The target is large ribosomal subunit protein uL10 from Candidatus Bipolaricaulota.

Target sequence: MPRQEKVAAVEDLRERLSRARAVVIVDYRGLSGPDVTALRRFVRKQGVELRVVKNTLTRIAASEAGLKGFPTNLTGTNALLMGEGDPAVPFRVARECARRYPQLKVKAGVFDDLPVSAEEADWYATLPTREELLGRLAGALAGPIRGLAVALSGVTRKFAVALSEVQKKKGAEG

Starting minibinder: NLEREIRRIKEELLELRFYILVYLYLYVKHNGNGEGSRRAREEIRRAIREVIREMREVEREEQ

Folding the sequences together gives this model.
Amino acid sequence: MPRQEKVAAVEDLRERLSRARAVVIVDYRGLSGPDVTALRRFVRKQGVELRVVKNTLTRIAASEAGLKGFPTNLTGTNALLMGEGDPAVPFRVARECARRYPQLKVKAGVFDDLPVSAEEADWYATLPTREELLGRLAGALAGPIRGLAVALSGVTRKFAVALSEVQKKKGAEG
Amino acid sequence: NLEREIRRIKEELLELRFYILVYLYLYVKHNGNGEGSRRAREEIRRAIREVIREMREVEREEQ
């Protein structure tokens, strides 16, 4: 029978995870106590909560929260960066934390309910604002990139990019 | 050279496709709650996974 303290800890974490729009899992080994305190203060200013967690309790809490894409194989030392606002924010914040403290490693995350590997985290951290994306799209359509893509594909559509993908895969002997 | 420029264009278009799909996913999830929304989200999820797979292959070839 689990102790009342473990039950309460799981329920508290479950409630926090159920409200989260994104969760980033980080390894914080090598950071001093003052470093962790400074990080906690920094992420709070960005609307993100940093919480050091026990892996077994976190697995239970994530399962009970119905958090799809949360990794089931947590190992080692973990903390969670959790946010309720824009789901890109915890990823941006995690990237900045890792820049300030290189010992901090991003291990995985969940963007809304999409699973995110450590290698993919930077893609979500660099997600442009809507205005920035529209500007990039306008530039790509107006510039030499559009002209060359049209020449190769004949039509400027997302599916023309998919055809280029197939072509490159056939050319790779690996 | 031309091959390098074509590769650069493919990478930029792939990156843009990823960003558009993520925003589309968020939009559909925020603005729908029926079976149609669920099916659309599943399709977008698959498209995101395929874009990520393609990005990994491009990165591997760059080594």

All structures and changes in binding described here were computed, and none was measured.

## Round 1

E5N/R7K/E59I left the starting design about as good a predicted binder as before. Binder positions 5 and 7, early in the first helix, had no stable target contact with either side chain. On the second helix, E59 had only grazed target W123, and isoleucine found no lasting partner. The pose shifted, but the starting design was kept.

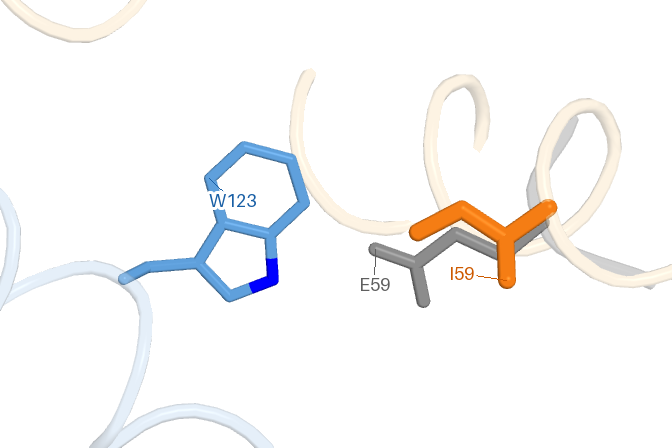
E59I near target W123, with the old binder overlaid on the new pose, the old side chain gray, the new one orange and target residues blue. Here and below, any dashes link polar atoms that lie close in one sampled model; a bond that most other predictions lack is treated as absent in the text.

## Round 2

I6F/I20P/Y23D produced a far poorer predicted binder, with no reliable pose. Binder I6 had made no stable contact, but I20 had rested on target L137, while Y23 lay against target L127 and L133 and hydrogen-bonded to the P128 backbone. Proline probably disrupted the first helix, and aspartate put a charge beside leucines. Either could explain the loss.

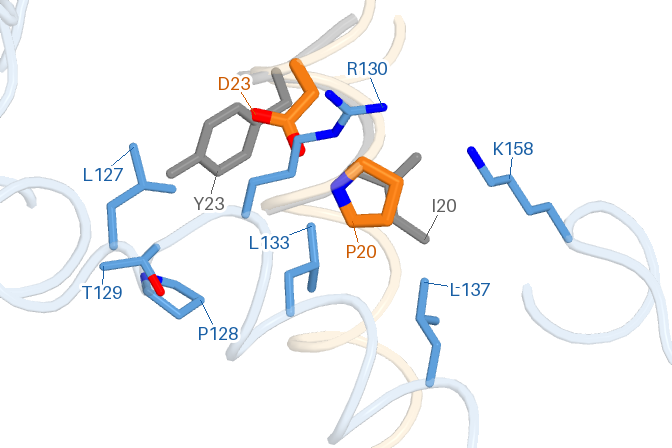
Y23D and I20P overlaid on the earlier pose, near target L127, P128, L133 and L137.

## Round 3

With R45K/E57D, predicted binding was essentially unchanged. Both mutations preserved charge on the binder's second helix. K45 leaned on target L114 as arginine had, and position 57 had no lasting contact before or after. Despite a shift in pose, nothing was carried forward.

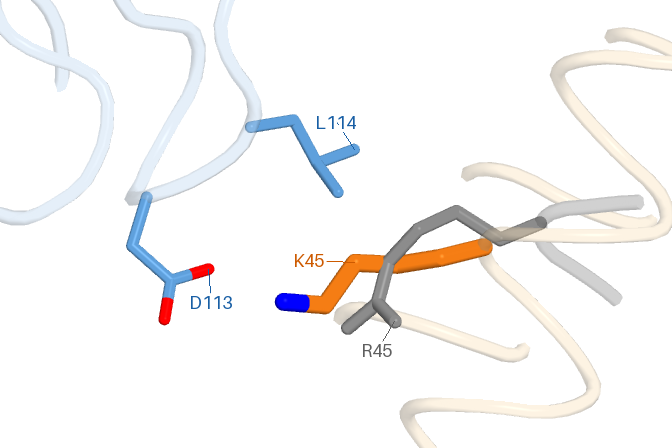
R45K beside target D113 and L114.

## Round 4

The F18I/I52K variant was a much poorer predicted binder and could not be placed with confidence. Binder F18 had sat against target W123 and Y124, and I52 against target E120. Isoleucine lacks a ring to lay against those aromatics, a plausible cost. Lysine might seem suited to E120, but any benefit was hidden in the combined result.

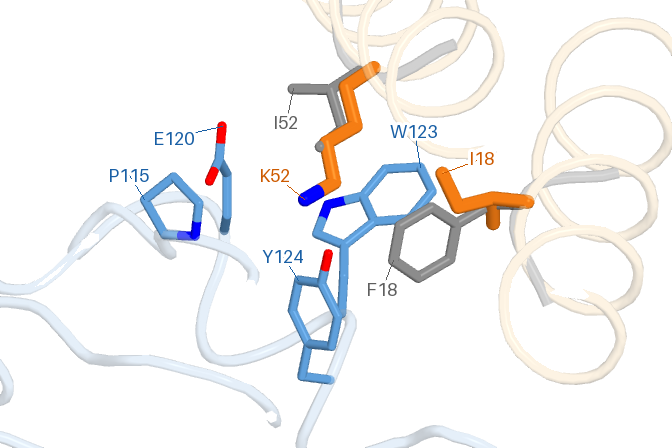
I52K and F18I overlaid on the earlier pose, near target E120, W123 and Y124.

## Round 5

F18P/E61D also gave a poorer predicted binder, again without a dependable pose. Binder E61 had no stable target contact, so suspicion fell on position 18. Proline removed the ring that met target W123 and Y124, and it cannot donate the backbone hydrogen bond that a helix needs.

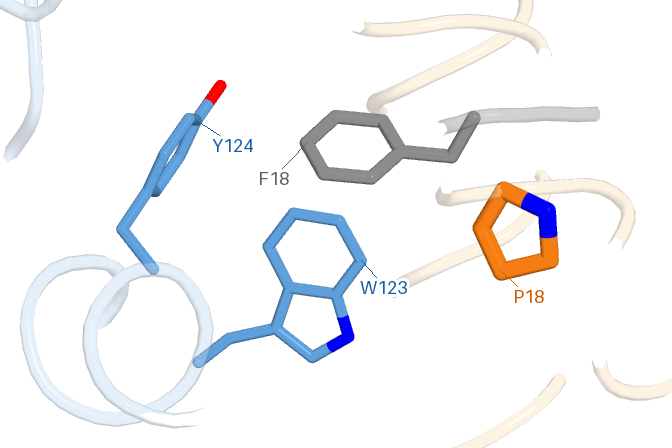
F18P beside target W123 and Y124.

## Round 6

V22I/R56K made a better predicted binder, and it became the best design so far. Binder I22 met the same target residues as valine, F111, Y124 and L127, and its extra carbon may have filled that hydrophobic patch more fully. K56 retained arginine's salt bridge to target E120 and also lay against E120 and W123. The pose moved too, and neither mutation could be credited alone.

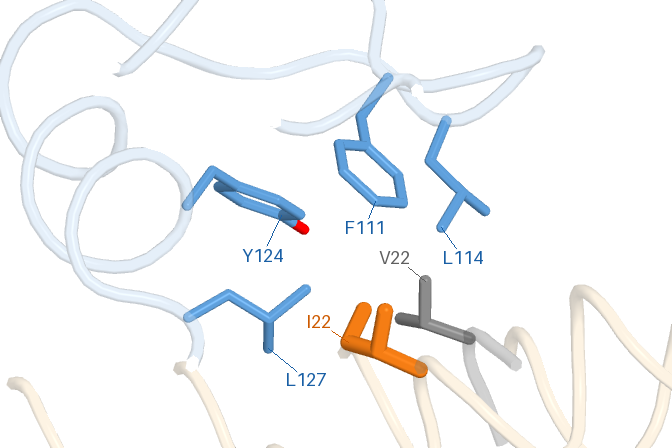
V22I among target F111, L114, Y124 and L127.

## Round 7

L13Q/I22R/K29H turned the best design so far into a far poorer predicted binder with no trustworthy pose. Binder L13 had lacked a stable contact. Arginine at 22 brought a long, charged side chain to the patch of target F111, Y124 and L127, where burial was probably costly. Histidine at 29, shorter and mostly neutral, was unlikely to replace lysine's salt bridges to target D112 and D113.

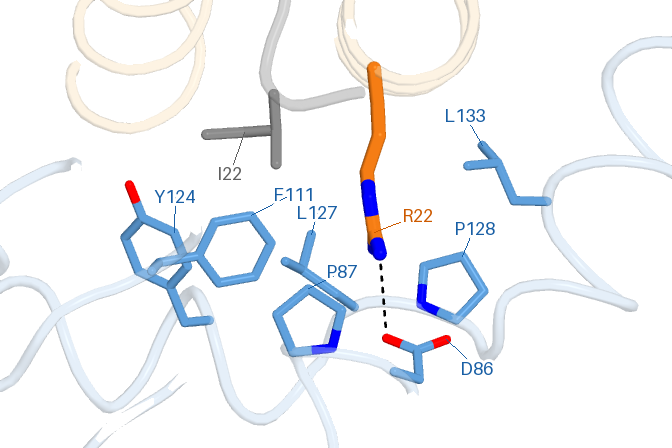
I22R near target F111, Y124 and L127.

## Round 8

A poorer predicted binder came from L21F/I52V. Binder F21 reached target V155, where leucine had had no steady partner, and new contacts appeared elsewhere with target L148, A162 and L163. V52 still met target E120 and W123, though with a smaller side chain. The contacts did not explain the decline.

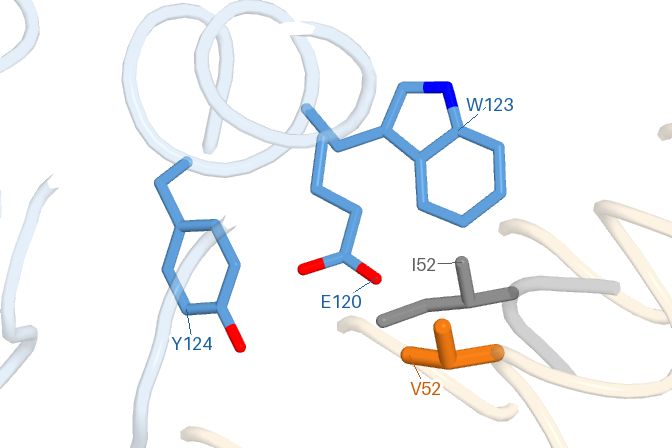
I52V beside target E120, W123 and Y124.

## Round 9

I9L/Y23P/L26M was a far poorer predicted binder, and its pose shifted. Binder position 9 lost a faint touch on target I145. P23 met target L133 and L137 but gave up tyrosine's contacts with L127 and R130 and its hydrogen bond to the P128 backbone. M26 kept only target F111, losing P87 and D112. Gains elsewhere did not compensate, and proline within the helix was a likely culprit.

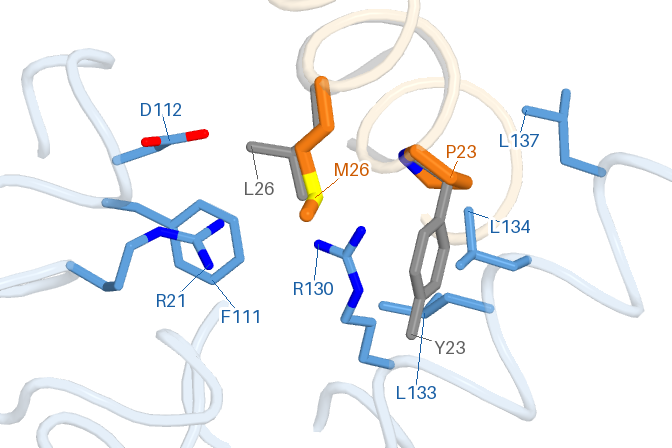
Y23P and L26M near target F111, D112, L133 and L137, with the old binder overlaid on the new pose.

## Round 10

Y23P/I52V/E59A likewise yielded a much poorer predicted binder, this time with no credible pose. Besides exchanging binder Y23 for a helix breaker, it shortened I52 and removed the side chain of E59, which had been hydrogen-bonded to target W123. Every variant lacking Y23 had fared very badly, although each carried other mutations.

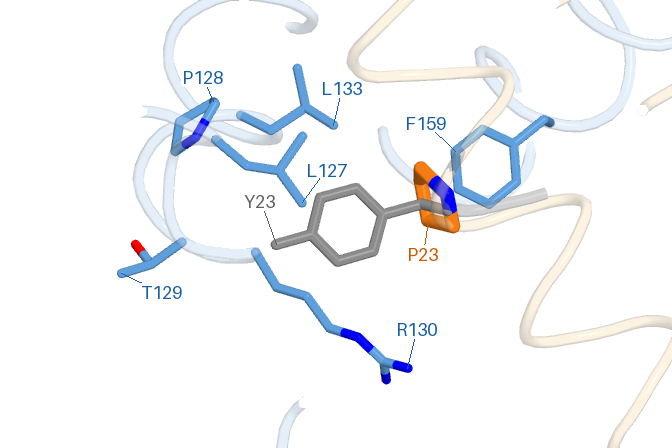
Y23P overlaid on the earlier pose, near target L127, P128, R130 and L133.

## Round 11

After F18I/L24I/K56N, the design was a far poorer predicted binder whose pose was uncertain. Binder F18 again lost the ring that met target W123 and Y124. L24, which had touched target F159, became a beta-branched residue less suited to a helix. Asparagine at 56 had no charge to sustain the salt bridge with target E120. Any of these could have contributed.

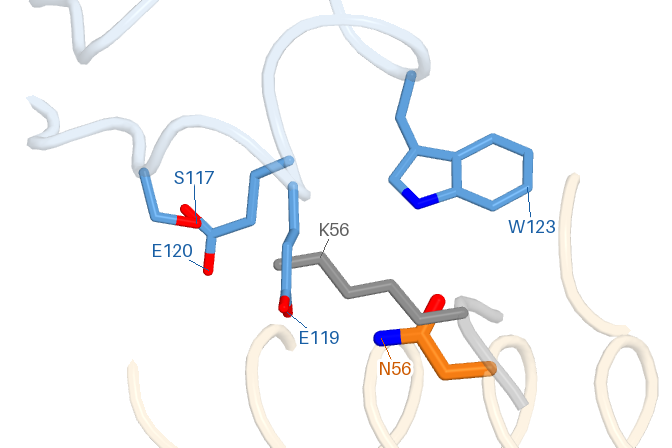
K56N near target E119, E120 and W123.

## Round 12

L16M/R45L/M55D resulted in a poorer predicted binder. Binder M16 extended its contacts from target R136 to L137 and A140. However, L45 kept only target L114 and lost arginine's salt bridge to D113, while D55 set a charge against target W123. The pose shifted, and binder K56 lost its bridge to target E120. The lost ion pairs may have outweighed the added packing.

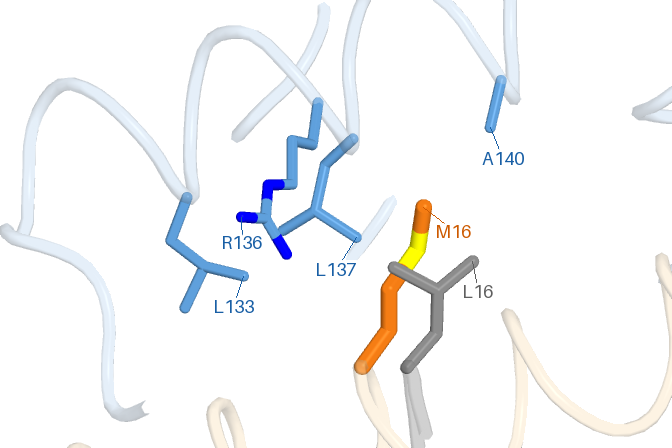
L16M beside target L133, R136, L137 and A140.

## Round 13

R17I/E50A was a better predicted binder and took over as the best design so far. Neither original binder residue had held a stable target contact. Now I17 lay against target V155 and F159, and A50 against target K158. Binder I9, L13 and L14 also gained contacts with target L148, L152 and V155, respectively. Removing two long, charged side chains may have let this largely hydrophobic stretch of target helix settle against the binder.

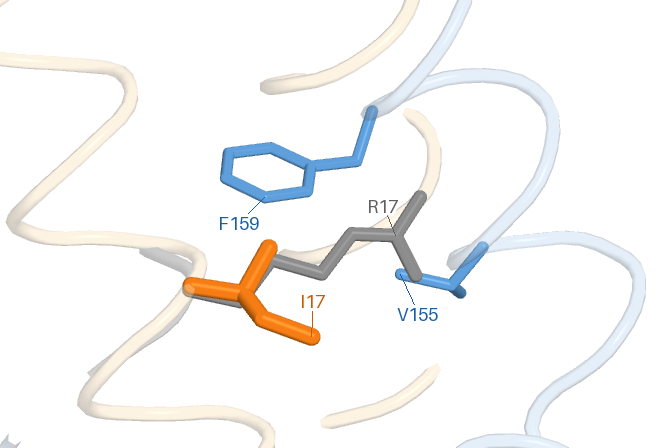
R17I beside target V155 and F159, with the old binder overlaid on the new pose.

## Round 14

I20V/E43A made neither a better nor a poorer predicted binder and was set aside. Binder position 20 kept target L133 and traded F159 for L137, while position 43 kept target V161 and traded E165 for A162. Contacts elsewhere with target L152 and L163 disappeared. Smaller side chains appeared tolerable at both sites.

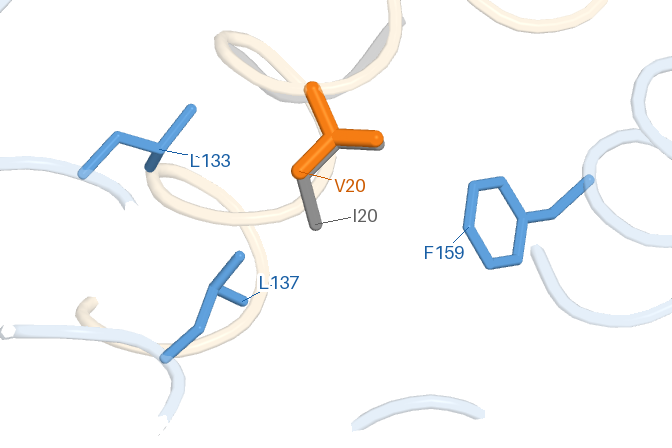
I20V among target L133, L137 and F159.

## Round 15

E12W/Y25F/S37E gave a comparable predicted binder, so it was not adopted. Binder W12 reached target R136 and A140, where glutamate had had no steady contact, and E37 added a salt bridge to target K169. F25 stayed against target D113 and L114 but, lacking a hydroxyl, lost the hydrogen bond to D113. Gains and losses may have cancelled.

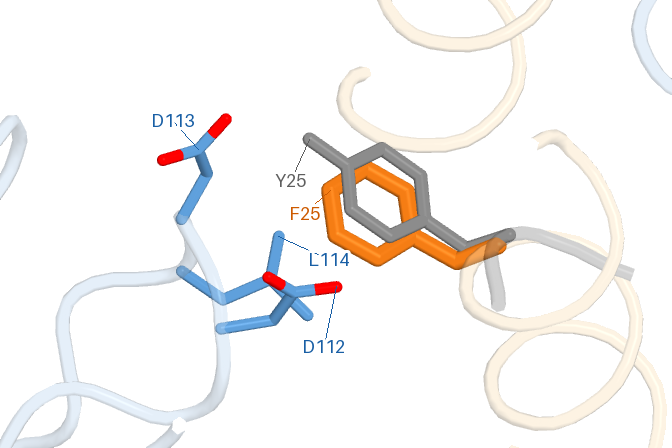
Y25F beside target D112, D113 and L114.

## Round 16

With Y19L/A40K/M55L, the design became a much poorer predicted binder and had no convincing pose. Binder Y19 had spanned target T126, L127, P128 and L133, with hydrogen bonds to T126 and the W123 backbone. Leucine offered neither the ring nor the hydroxyl. Lysine at 40 may have crowded target E165 and V166, where alanine had fitted, and L55 changed the shape presented to target W123.

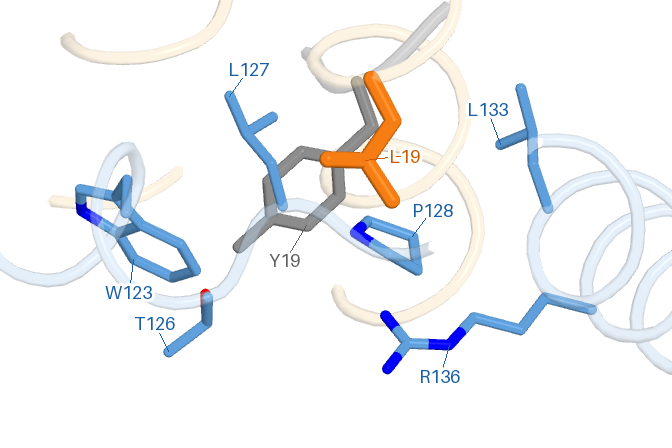
Y19L near target W123, T126, L127, P128 and L133.

## Round 17

L13T/N31M/E59K proved a better predicted binder, and all three mutations were carried forward. Binder position 13 moved from target I145 and L152 to L148 and A151. M31 lost a backbone hydrogen bond to target K169 and only brushed that region. K59 grazed target E119 instead of W123, perhaps bringing a more suitable charge to that acidic spot. With other contacts lost, including binder E15's salt bridge to target R136, the interface offered no clear explanation.

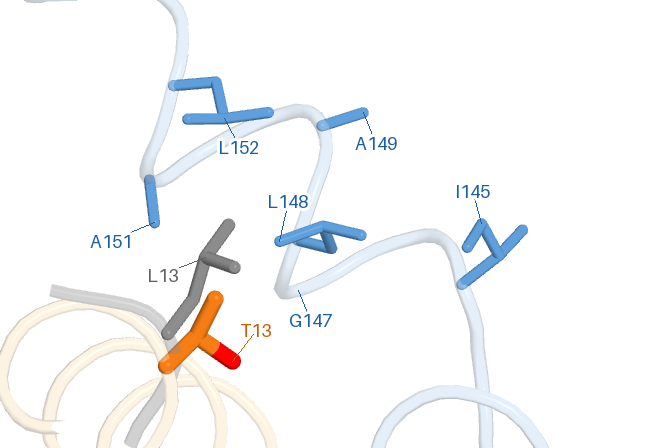
L13T near target I145, L148, A151 and L152.

## Round 18

Y19F/I20T/Y27D gave a better predicted binder, which became the best design so far. Binder F19 lost both of tyrosine's hydrogen bonds but still covered target T126, L127, P128 and L133. Set beside the earlier leucine variant, this suggested that the ring mattered more than the hydroxyl. T20 met target F159 instead of L133. D27 formed a salt bridge with target R130, where tyrosine had had no stable contact, a plausible but unisolated source of the gain.

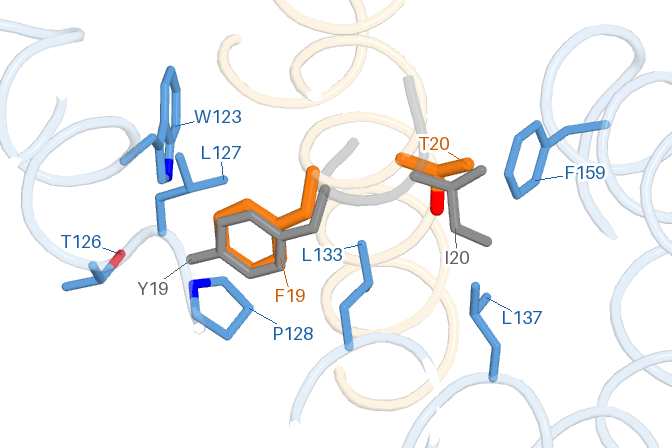
Y19F and I20T near target T126, L127, P128, L133 and F159.

## Round 19

L24M/I52L was about an equal predicted binder and was not kept. Binder M24 reached target A162 and L163, where leucine had had no lasting partner, and L52 added target W123 to its contact with E120. As in earlier rounds, more contacts did not necessarily mean stronger predicted binding.

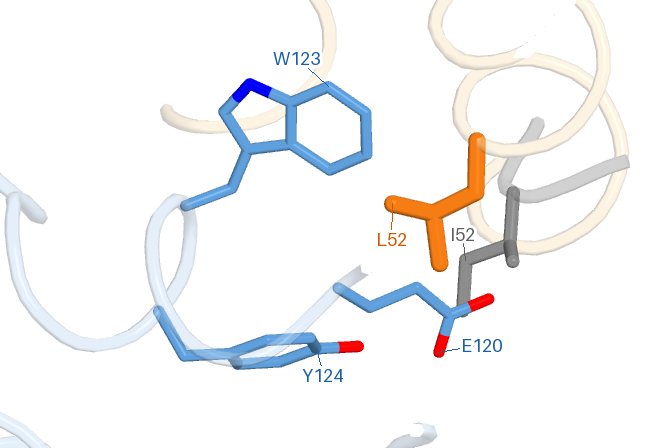
I52L beside target E120, W123 and Y124.

## What the target wants

The best design overall came from round 18. It carried L13T/R17I/Y19F/I20T/V22I/Y27D/N31M/E50A/R56K/E59K and was a far better predicted binder than the starting design, with a confidently modelled interface.

Final sequence: NLEREIRRIKEETLELIFFTLIYLYLDVKHMGNGEGSRRAREEIRRAIRAVIREMKEVKREEQ

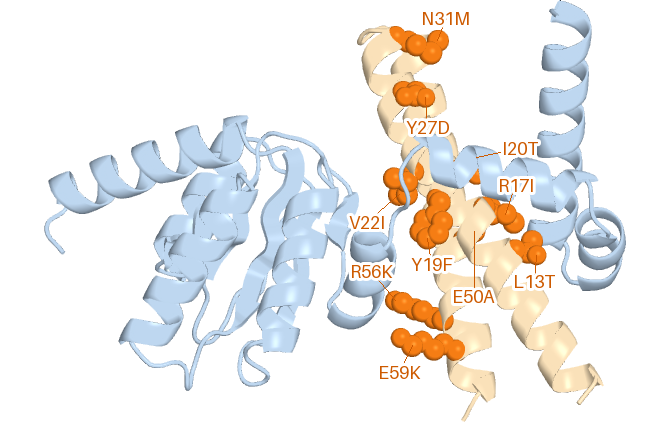
The final complex, with the target pale blue, the binder pale orange and side chains that differ from the start as orange spheres.

The predictions favored an unbroken first helix with a hydrophobic face. On the binder, that meant aromatic rings at 18, against target W123 and Y124, and at 19, across target T126 to P128 and L133. It also meant a tyrosine at 23 to bond with the target's P128 backbone, and aliphatic residues at 22 and 26 against target F111. Isoleucine at binder position 17 suited target F159, while position 20 accepted isoleucine, valine or threonine. On the binder's second helix, isoleucine or leucine at 52 and methionine at 55 suited the surface around target W123.

Around this core, the favored designs had complementary charges: binder K29, R41 and R45 for target D112 and D113, binder K56 for target E120, and binder D27 for target R130. The predictions argued against proline in the first helix, charge at binder positions 22, 23 or 55, and loss of the rings at 18, 19 or 23. Because mutations always came in groups, each of these preferences remained an inference.